The target is 5-carboxymethyl-2-hydroxymuconate isomerase from Francisellaceae.

Target sequence: MPHIIVEVSQKFDKQIVNNIIQKAQEYLINNLPTKLETFKNRVYVYDSCMVGGLTSEELIHLTIKILSGRRQEHLVNIANQLRSLLAKYLDTISLETKNYTLTLEILELAPAYVN

Starting nanobody, numbered sequentially along the chain: DVQLVESGGGLVQAGGSLRLSCAASGFTFSTSYMYWGRQAPGKGREWVSGILGLSGSTAYASSVKGRFTISRDNAKNTLYLQMNNLKPEDTALYYCVKENYGFSPDDYDSPLDDYWGQGTQVTVSS

Co-folded model of the target and the binder:
Amino acid sequence: MPHIIVEVSQKFDKQIVNNIIQKAQEYLINNLPTKLETFKNRVYVYDSCMVGGLTSEELIHLTIKILSGRRQEHLVNIANQLRSLLAKYLDTISLETKNYTLTLEILELAPAYVN
Amino acid sequence: DVQLVESGGGLVQAGGSLRLSCAASGFTFSTSYMYWGRQAPGKGREWVSGILGLSGSTAYASSVKGRFTISRDNAKNTLYLQMNNLKPEDTALYYCVKENYGFSPDDYDSPLDDYWGQGTQVTVSS
């Protein structure tokens, strides 16, 4: 039941943002017992951003919500690996926006989650 | 085991075309990011083009954009590279590569090395 939520500015091309979601989804399908049809993904476009007090730095932030039951150490490993794979991808495609910070967190869905 | 077998390389004159193929097995091809890499004589490995498994979205190195087309057939577990308007600087050993999504539970979060095939030689004469 993964939810992939991406927060970005309008400076990022819609196709690139969609590719970030698809890459994250591919990683999760290969590394968790989850199926494509259970994913619920979306993009939030923020109006303004400040990173370390600078408005010139952009933020790409992924929030991934998954069912509970995995050890915290494993969730940290998944988050680090996925961030590294996304960073490698963005660097490889020569992203026009060079000043960005990529962050990612994995959260557990609440016990009262229904679908 | 991951297996990647490239074919379709050869000798071609500048301006010519070749189509590379890669037969893949030992993993779920349809959800894997795949790419072509190359290594010219005396140079390091260079990323050429990649394609996402689910969306089929593609990306290209600036040196090949407009001349090369990556594609995949998920039903046949096959990756392709159509190379048109070949130049002598395209001469290289071309590799089919599967991105390694695996992660050791050990102390490090460093990316594991990707899976590289044996390569197929492309030689472009003047």
């Amino acid at each position: 039941m993964p939810h992939i939520i991406v927060e970005v500015s309008q400076k990022f091309d819609k196709q690139i943002v969609n590719n970030i979601i698809q890459k994250a989804q591919e990683y999760l399908i290969n590394n968790l017992p989850t199926k494509l049809e259970t994913f619920k993904n979306r993009v939030y476009v923020y109006d303004s951003c400040m990173v370390g007090g600078l408005t010139s730095e952009e933020l790409i932030h992924l929030t991934i919500k998954i069912l509970s039951g995995r050890r915290q150490e494993h969730l940290v490993n998944i988050a680090n690996q996925l961030r590294s794979l996304l960073a490698k991808y963005l660097d490889t495609i020569s992203l026009e926006t060079k000043n960005y910070t990529l962050t990612l967190e994995i959260l557990e869905l609440a016990p009262a989650y229904v679908n | 085991d991951v297996q990647l077998v490239e074919s379709g390389g050869g000798l071609v004159q500048a301006g010519g075309s070749l189509r590379l193929s890669c037969a893949a097995s030992g993993f779920t091809f349809s959800t894997s990011y795949m790419y072509w890499g190359r290594q010219a004589p005396g140079k390091g490995r260079e990323w050429v083009s990649g394609i996402l498994g689910l969306s089929g979205s593609t990306a290209y190195a600036s040196s090949v954009k407009g001349r090369f087309t990556i594609s995949r057939d998920n039903a046949k577990n096959t990756l392709y590279l159509q190379m048109n308007n070949l130049k002598p600087e395209d001469t290289a050993l071309y590799y089919c590569v599967k991105e390694n999504y695996g992660f050791s539970p050990d102390d490090y979060d460093s990316p594991l090395d990707d899976y590289w095939g044996q390569g197929t030689q492309v030689t472009v004469s003047s």

The structures and binding effects described here come from computation, not from experiment.

## Variant 1: L112V

The binder's L112, in CDR3, has no steady contact with the target. What does shortening it to valine do?

Result: The edit is predicted to be neutral. V112 only grazes the target's K88, so this side chain probably contributes little. The starting design stays.

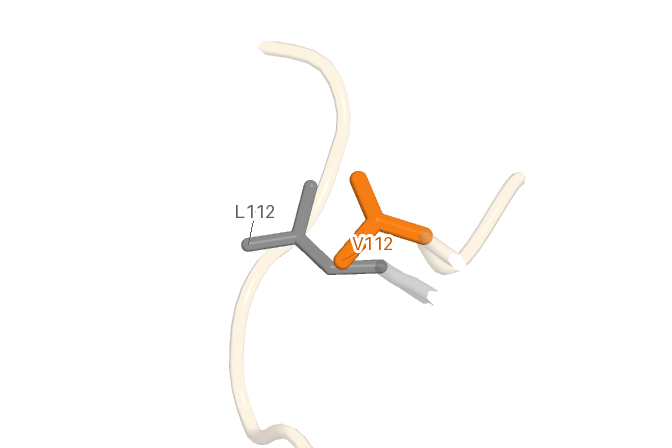
L112V, with the old binder overlaid on the new pose and no target residue near enough to draw; close-ups show old side chains gray, new ones orange and target residues blue. Each close-up shows one of several predicted models, with close polar atoms joined by dashes; the text counts only contacts that most of the models share.

## Variant 2: L52Y

In CDR2, L52 rests against the target's N19, K23 and E26. How does tyrosine fare here?

Result: Predicted binding is far weaker, and the edit is dropped. No reliable pose emerges, so the cause is uncertain; the ring or its hydroxyl may fit poorly.

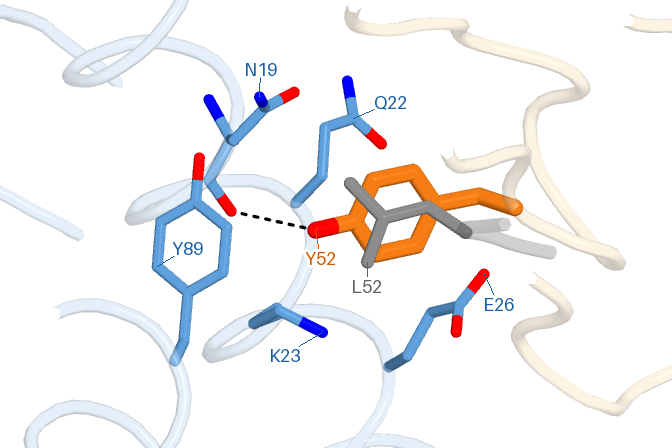
L52Y with target residues N19, Q22, K23, E26 and Y89.

## Variant 3: F103P

F103, in CDR3, lies against the target's N77 and Q81. What happens when proline replaces the ring?

Result: Predicted affinity holds level, and F103 stays. P103 hardly reaches Q81, but the binder's P105 gains contacts with the target's H74 and N77, which may compensate.

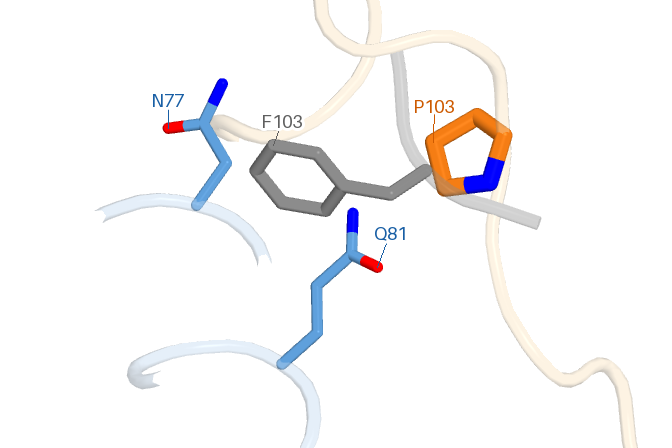
F103P with target residues N77 and Q81.

## Variant 4: L52F

What if L52, still against the target's N19, K23 and E26, becomes phenylalanine?

Result: Predicted affinity rises sharply, making this the best design so far. F52 keeps those contacts and adds Q22, while CDR3 gains contact with the target's S84. The ring probably covers the nonpolar stems of these polar side chains better than leucine does. Tyrosine differs only by its hydroxyl, which now looks like the liability in variant 2.

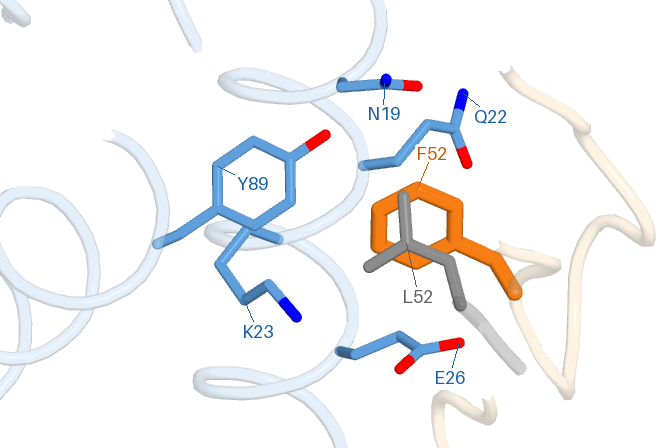
L52F with target residues N19, Q22, K23, E26 and Y89.

## Variant 5: F103Y

The binder's F103 now touches the target's Q81 and L85. What does adding a hydroxyl do?

Result: The edit is predicted to be deleterious and is dropped. Y103 hydrogen-bonds to the backbone of Q81 but leaves L85. The new bond may not repay the cost of stripping water from the hydroxyl.

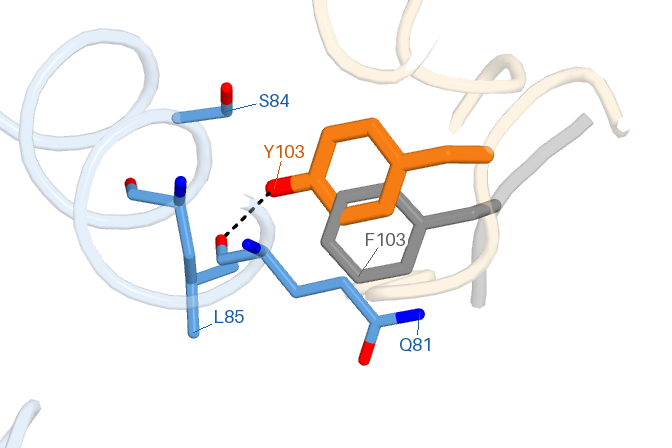
F103Y with target residues Q81, S84 and L85.

## Variant 6: Y101T

Y101, in CDR3, hydrogen-bonds to the target's E26 and leans on Y27. How does the much smaller threonine compare?

Result: Predicted binding is stronger, and Y101T joins the best design so far. T101 merely brushes the target's L85, while the binder's F103 gains contact with S84. Removing the ring may let the loop settle, though the contacts do not clearly explain the gain.

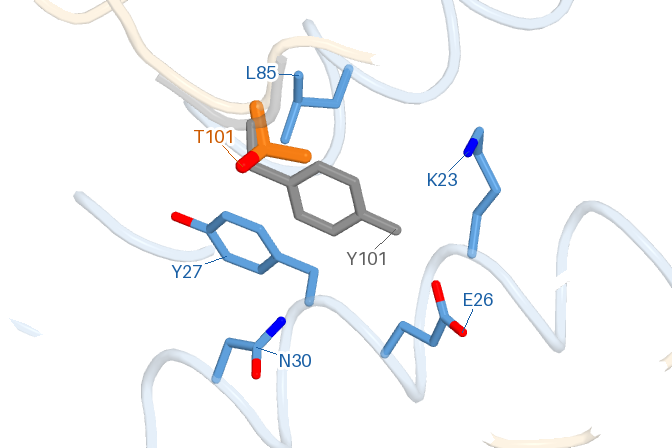
Y101T with target residues K23, E26, Y27, N30 and L85.

## Variant 7: Y108H

Y108, in CDR3, makes a backbone hydrogen bond to the target's Q81. What follows from a switch to histidine?

Result: Predicted binding is about the same, so Y108 stays. H108 only skims N77 and Q81, suggesting that the bond is dispensable.

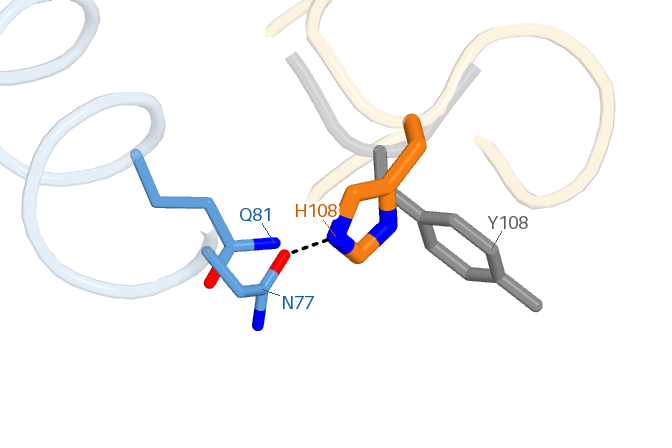
Y108H with target residues N77 and Q81.

## Variant 8: Y35L

The binder's Y35, near the end of CDR1, sits against the target's T92. What does leucine do in its place?

Result: Predicted affinity falls, and Y35 is retained. L35 makes no steady target contact, probably because it is too short to reach T92.

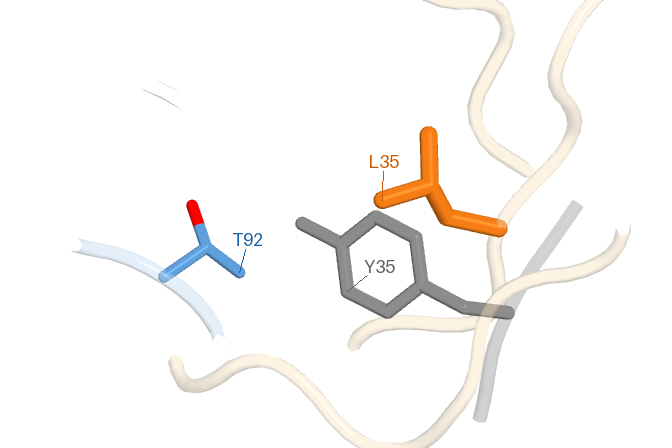
Y35L with target residue T92.

## Variant 9: T101M

The binder's T101 has only a light contact with the target's L85. How does the longer methionine fare?

Result: The edit is predicted to be neutral and is not kept. M101 meets the target's Y27 and L85, but CDR2 loses its backbone hydrogen bonds to E26, which now lies near the binder's like-charged E99. Gains and losses may cancel.

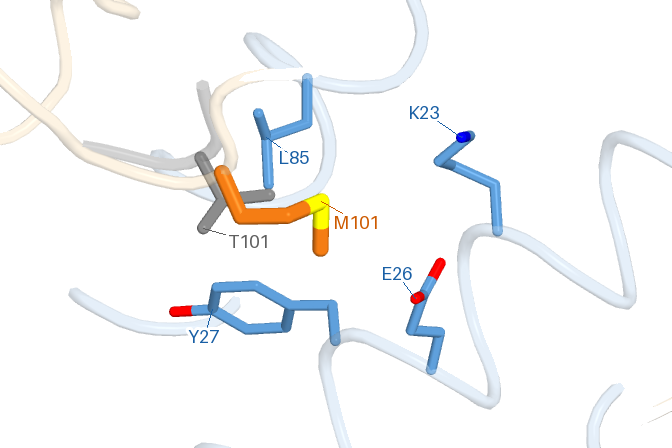
T101M with target residues K23, E26, Y27 and L85.

## Variant 10: F52H

The binder's F52 covers the target's N19, Q22, K23 and E26. What happens with histidine's ring instead?

Result: Predicted affinity drops steeply, with no trustworthy pose, so F52 stays. Taken with tyrosine, this suggests that the site disfavors rings bearing polar groups.

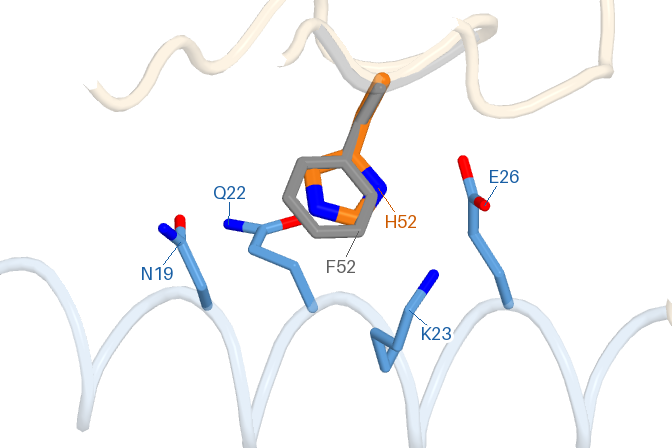
F52H, overlaid on the earlier design's pose, with target residues N19, Q22, K23 and E26.

## Variant 11: D113Q

D113, in CDR3, is just within reach of the target's K88. What does replacing its charge with glutamine's amide do?

Result: Predicted binding is essentially unchanged, and the edit is set aside. Q113 is equally marginal to K88, so the charge seems to matter little.

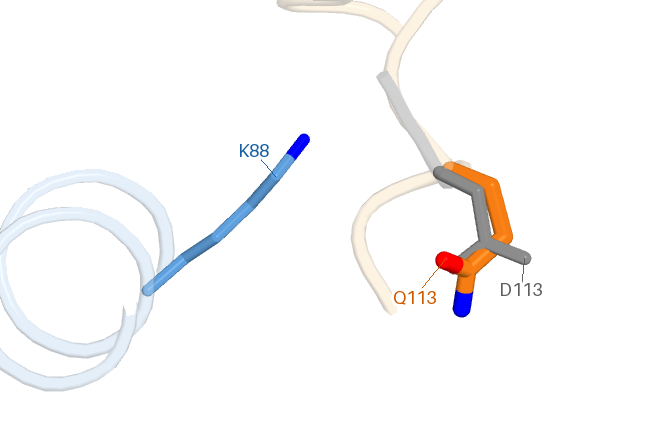
D113Q with target residue K88.

## Variant 12: D113E

And if the binder's D113, at the fringe of the target's K88, keeps its charge but lengthens to glutamate?

Result: This too is predicted to be neutral, and D113 stays. E113 still only grazes K88; the extra reach yields no salt bridge.

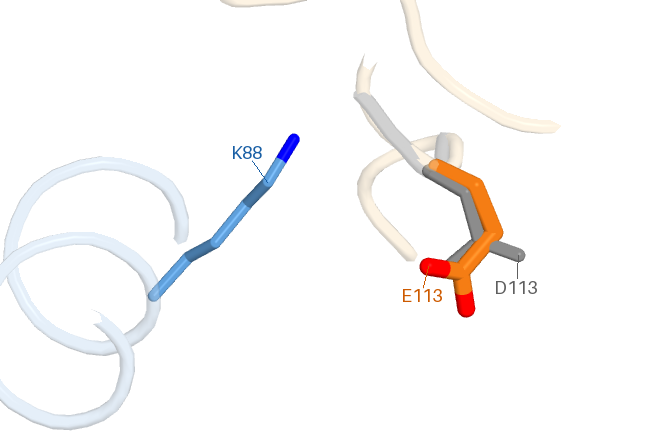
D113E with target residue K88.

## Variant 13: E99Y

E99, in CDR3, forms a salt bridge with the target's K23. How does tyrosine compare?

Result: The edit is predicted to be strongly deleterious and is dropped. Y99 touches the target's K23, L85, K88 and Y89 and hydrogen-bonds to the backbone of L85, but the salt bridge is gone, as are CDR2's backbone bonds to E26. Broader contact apparently cannot replace the charge pair, and the ring's bulk may also disturb the fit.

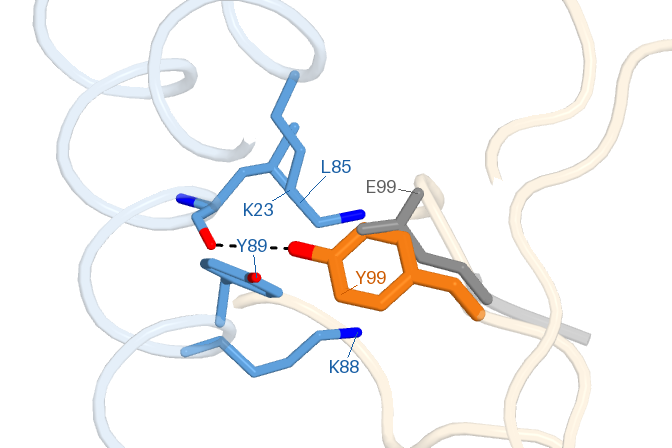
E99Y with target residues K23, L85, K88 and Y89.

## Variant 14: S57T

S57, in CDR2, hydrogen-bonds to the target's N18 and touches Q22. What does threonine's extra methyl group do?

Result: Predicted affinity hardly moves, so S57 stays. T57 hydrogen-bonds to Q22 instead, probably an even trade between similar partners.

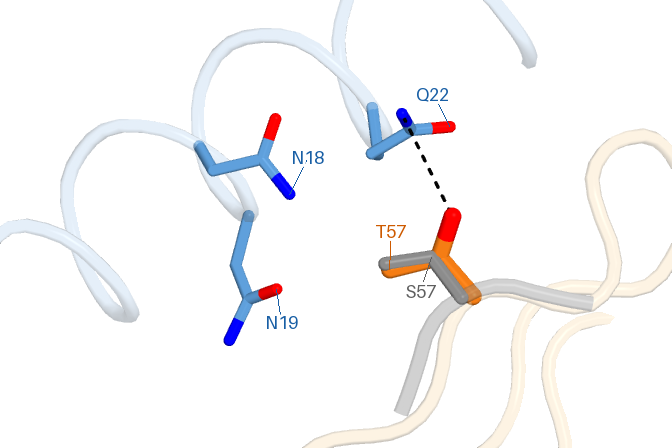
S57T with target residues N18, N19 and Q22.

## Variant 15: Y108F

The binder's Y108 bonds through its backbone to the target's Q81. What happens without its hydroxyl?

Result: The predicted effect is neutral, and the edit is not kept. F108 retains the bond and lies against N77 and Q81, while CDR2's backbone bonds to E26 lapse. The hydroxyl appears unnecessary.

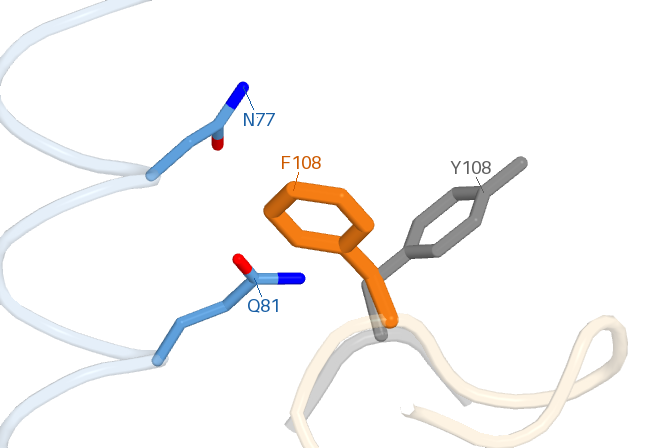
Y108F with target residues N77 and Q81.

## Variant 16: G53Y

G53, in CDR2, makes a backbone hydrogen bond to the target's E26. What happens when it gains a tyrosine side chain?

Result: The edit is predicted to be beneficial, giving a new best design so far. Y53 keeps that bond, rests on E26, and hydrogen-bonds to N30 and the backbone of E26. The binder's F52 also reaches Y89, and L54 reaches Q25 and L36. Tyrosine probably fills vacant space where its polar group can find partners.

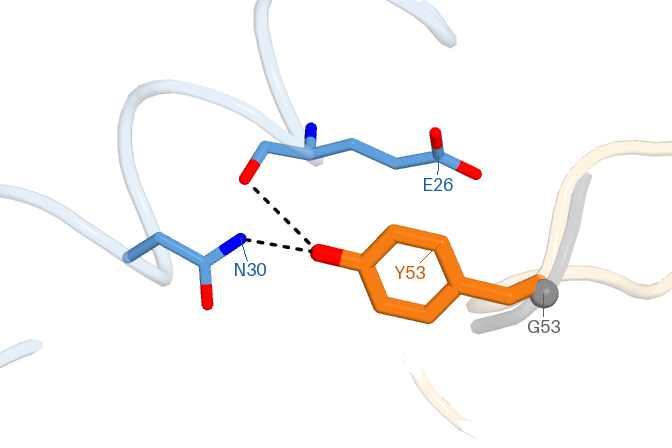
G53Y with target residues E26 and N30.

## Variant 17: Y108P

The binder's Y108 now leans on the target's N80. What does proline do here?

Result: Predicted binding is neither stronger nor weaker, and Y108 stays. P108 has no lasting target contact, further evidence that this side chain adds little.

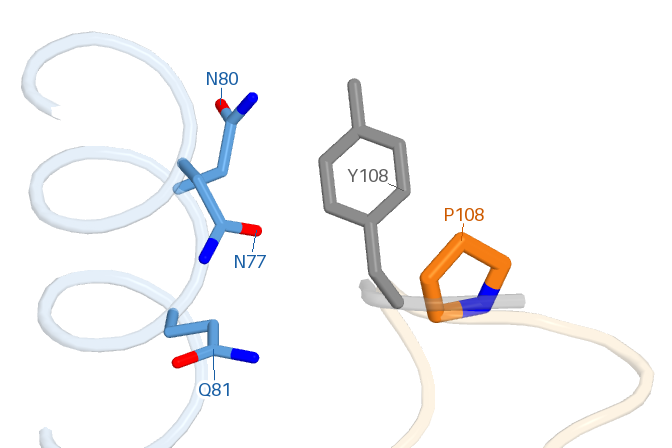
Y108P with target residues N77, N80 and Q81.

## Variant 18: L54I

L54, in CDR2, nestles against the target's Q25, E26, I29 and L36, with a backbone hydrogen bond to E26. How does its isomer compare?

Result: Predicted affinity is about the same, so L54 stays. I54 keeps all these contacts except Q25, suggesting that either shape suits this largely nonpolar patch.

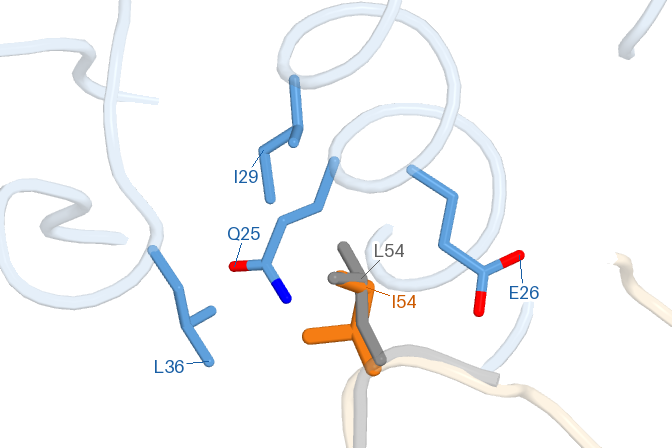
L54I with target residues Q25, E26, I29 and L36.

## What the target wants

The best design overall is variant 16, carrying L52F+G53Y+Y101T, with predicted binding far stronger than at the start and a confidently modelled interface.

Final sequence: DVQLVESGGGLVQAGGSLRLSCAASGFTFSTSYMYWGRQAPGKGREWVSGIFYLSGSTAYASSVKGRFTISRDNAKNTLYLQMNNLKPEDTALYYCVKENTGFSPDDYDSPLDDYWGQGTQVTVSS

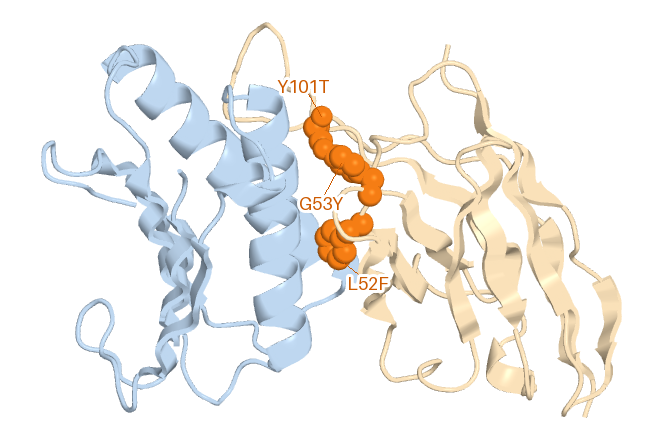
The final complex, with the target pale blue, the binder pale orange and side chains that differ from the start as orange spheres.

The predictions favor a CDR2 fitted to the target helix bearing N19 through N30: a nonpolar ring at binder position 52, tyrosine at 53 to bond with E26 and N30, and leucine or isoleucine at 54 against I29 and L36. They also favor the binder's acidic E99 opposite K23, Y35 reaching T92, and threonine or methionine at 101.

Along the target's second contact helix, the binder's F103 covers Q81, S84 and L85, and D114 forms a salt bridge with K88, though that pair is untested. Binder positions 57, 108, 112 and 113 tolerate the substitutions tried.

The predictions argue against polar rings at 52, tyrosine at 99, 101 or 103, and leucine at 35. Extra contacts or a new hydrogen bond do not by themselves ensure stronger predicted binding.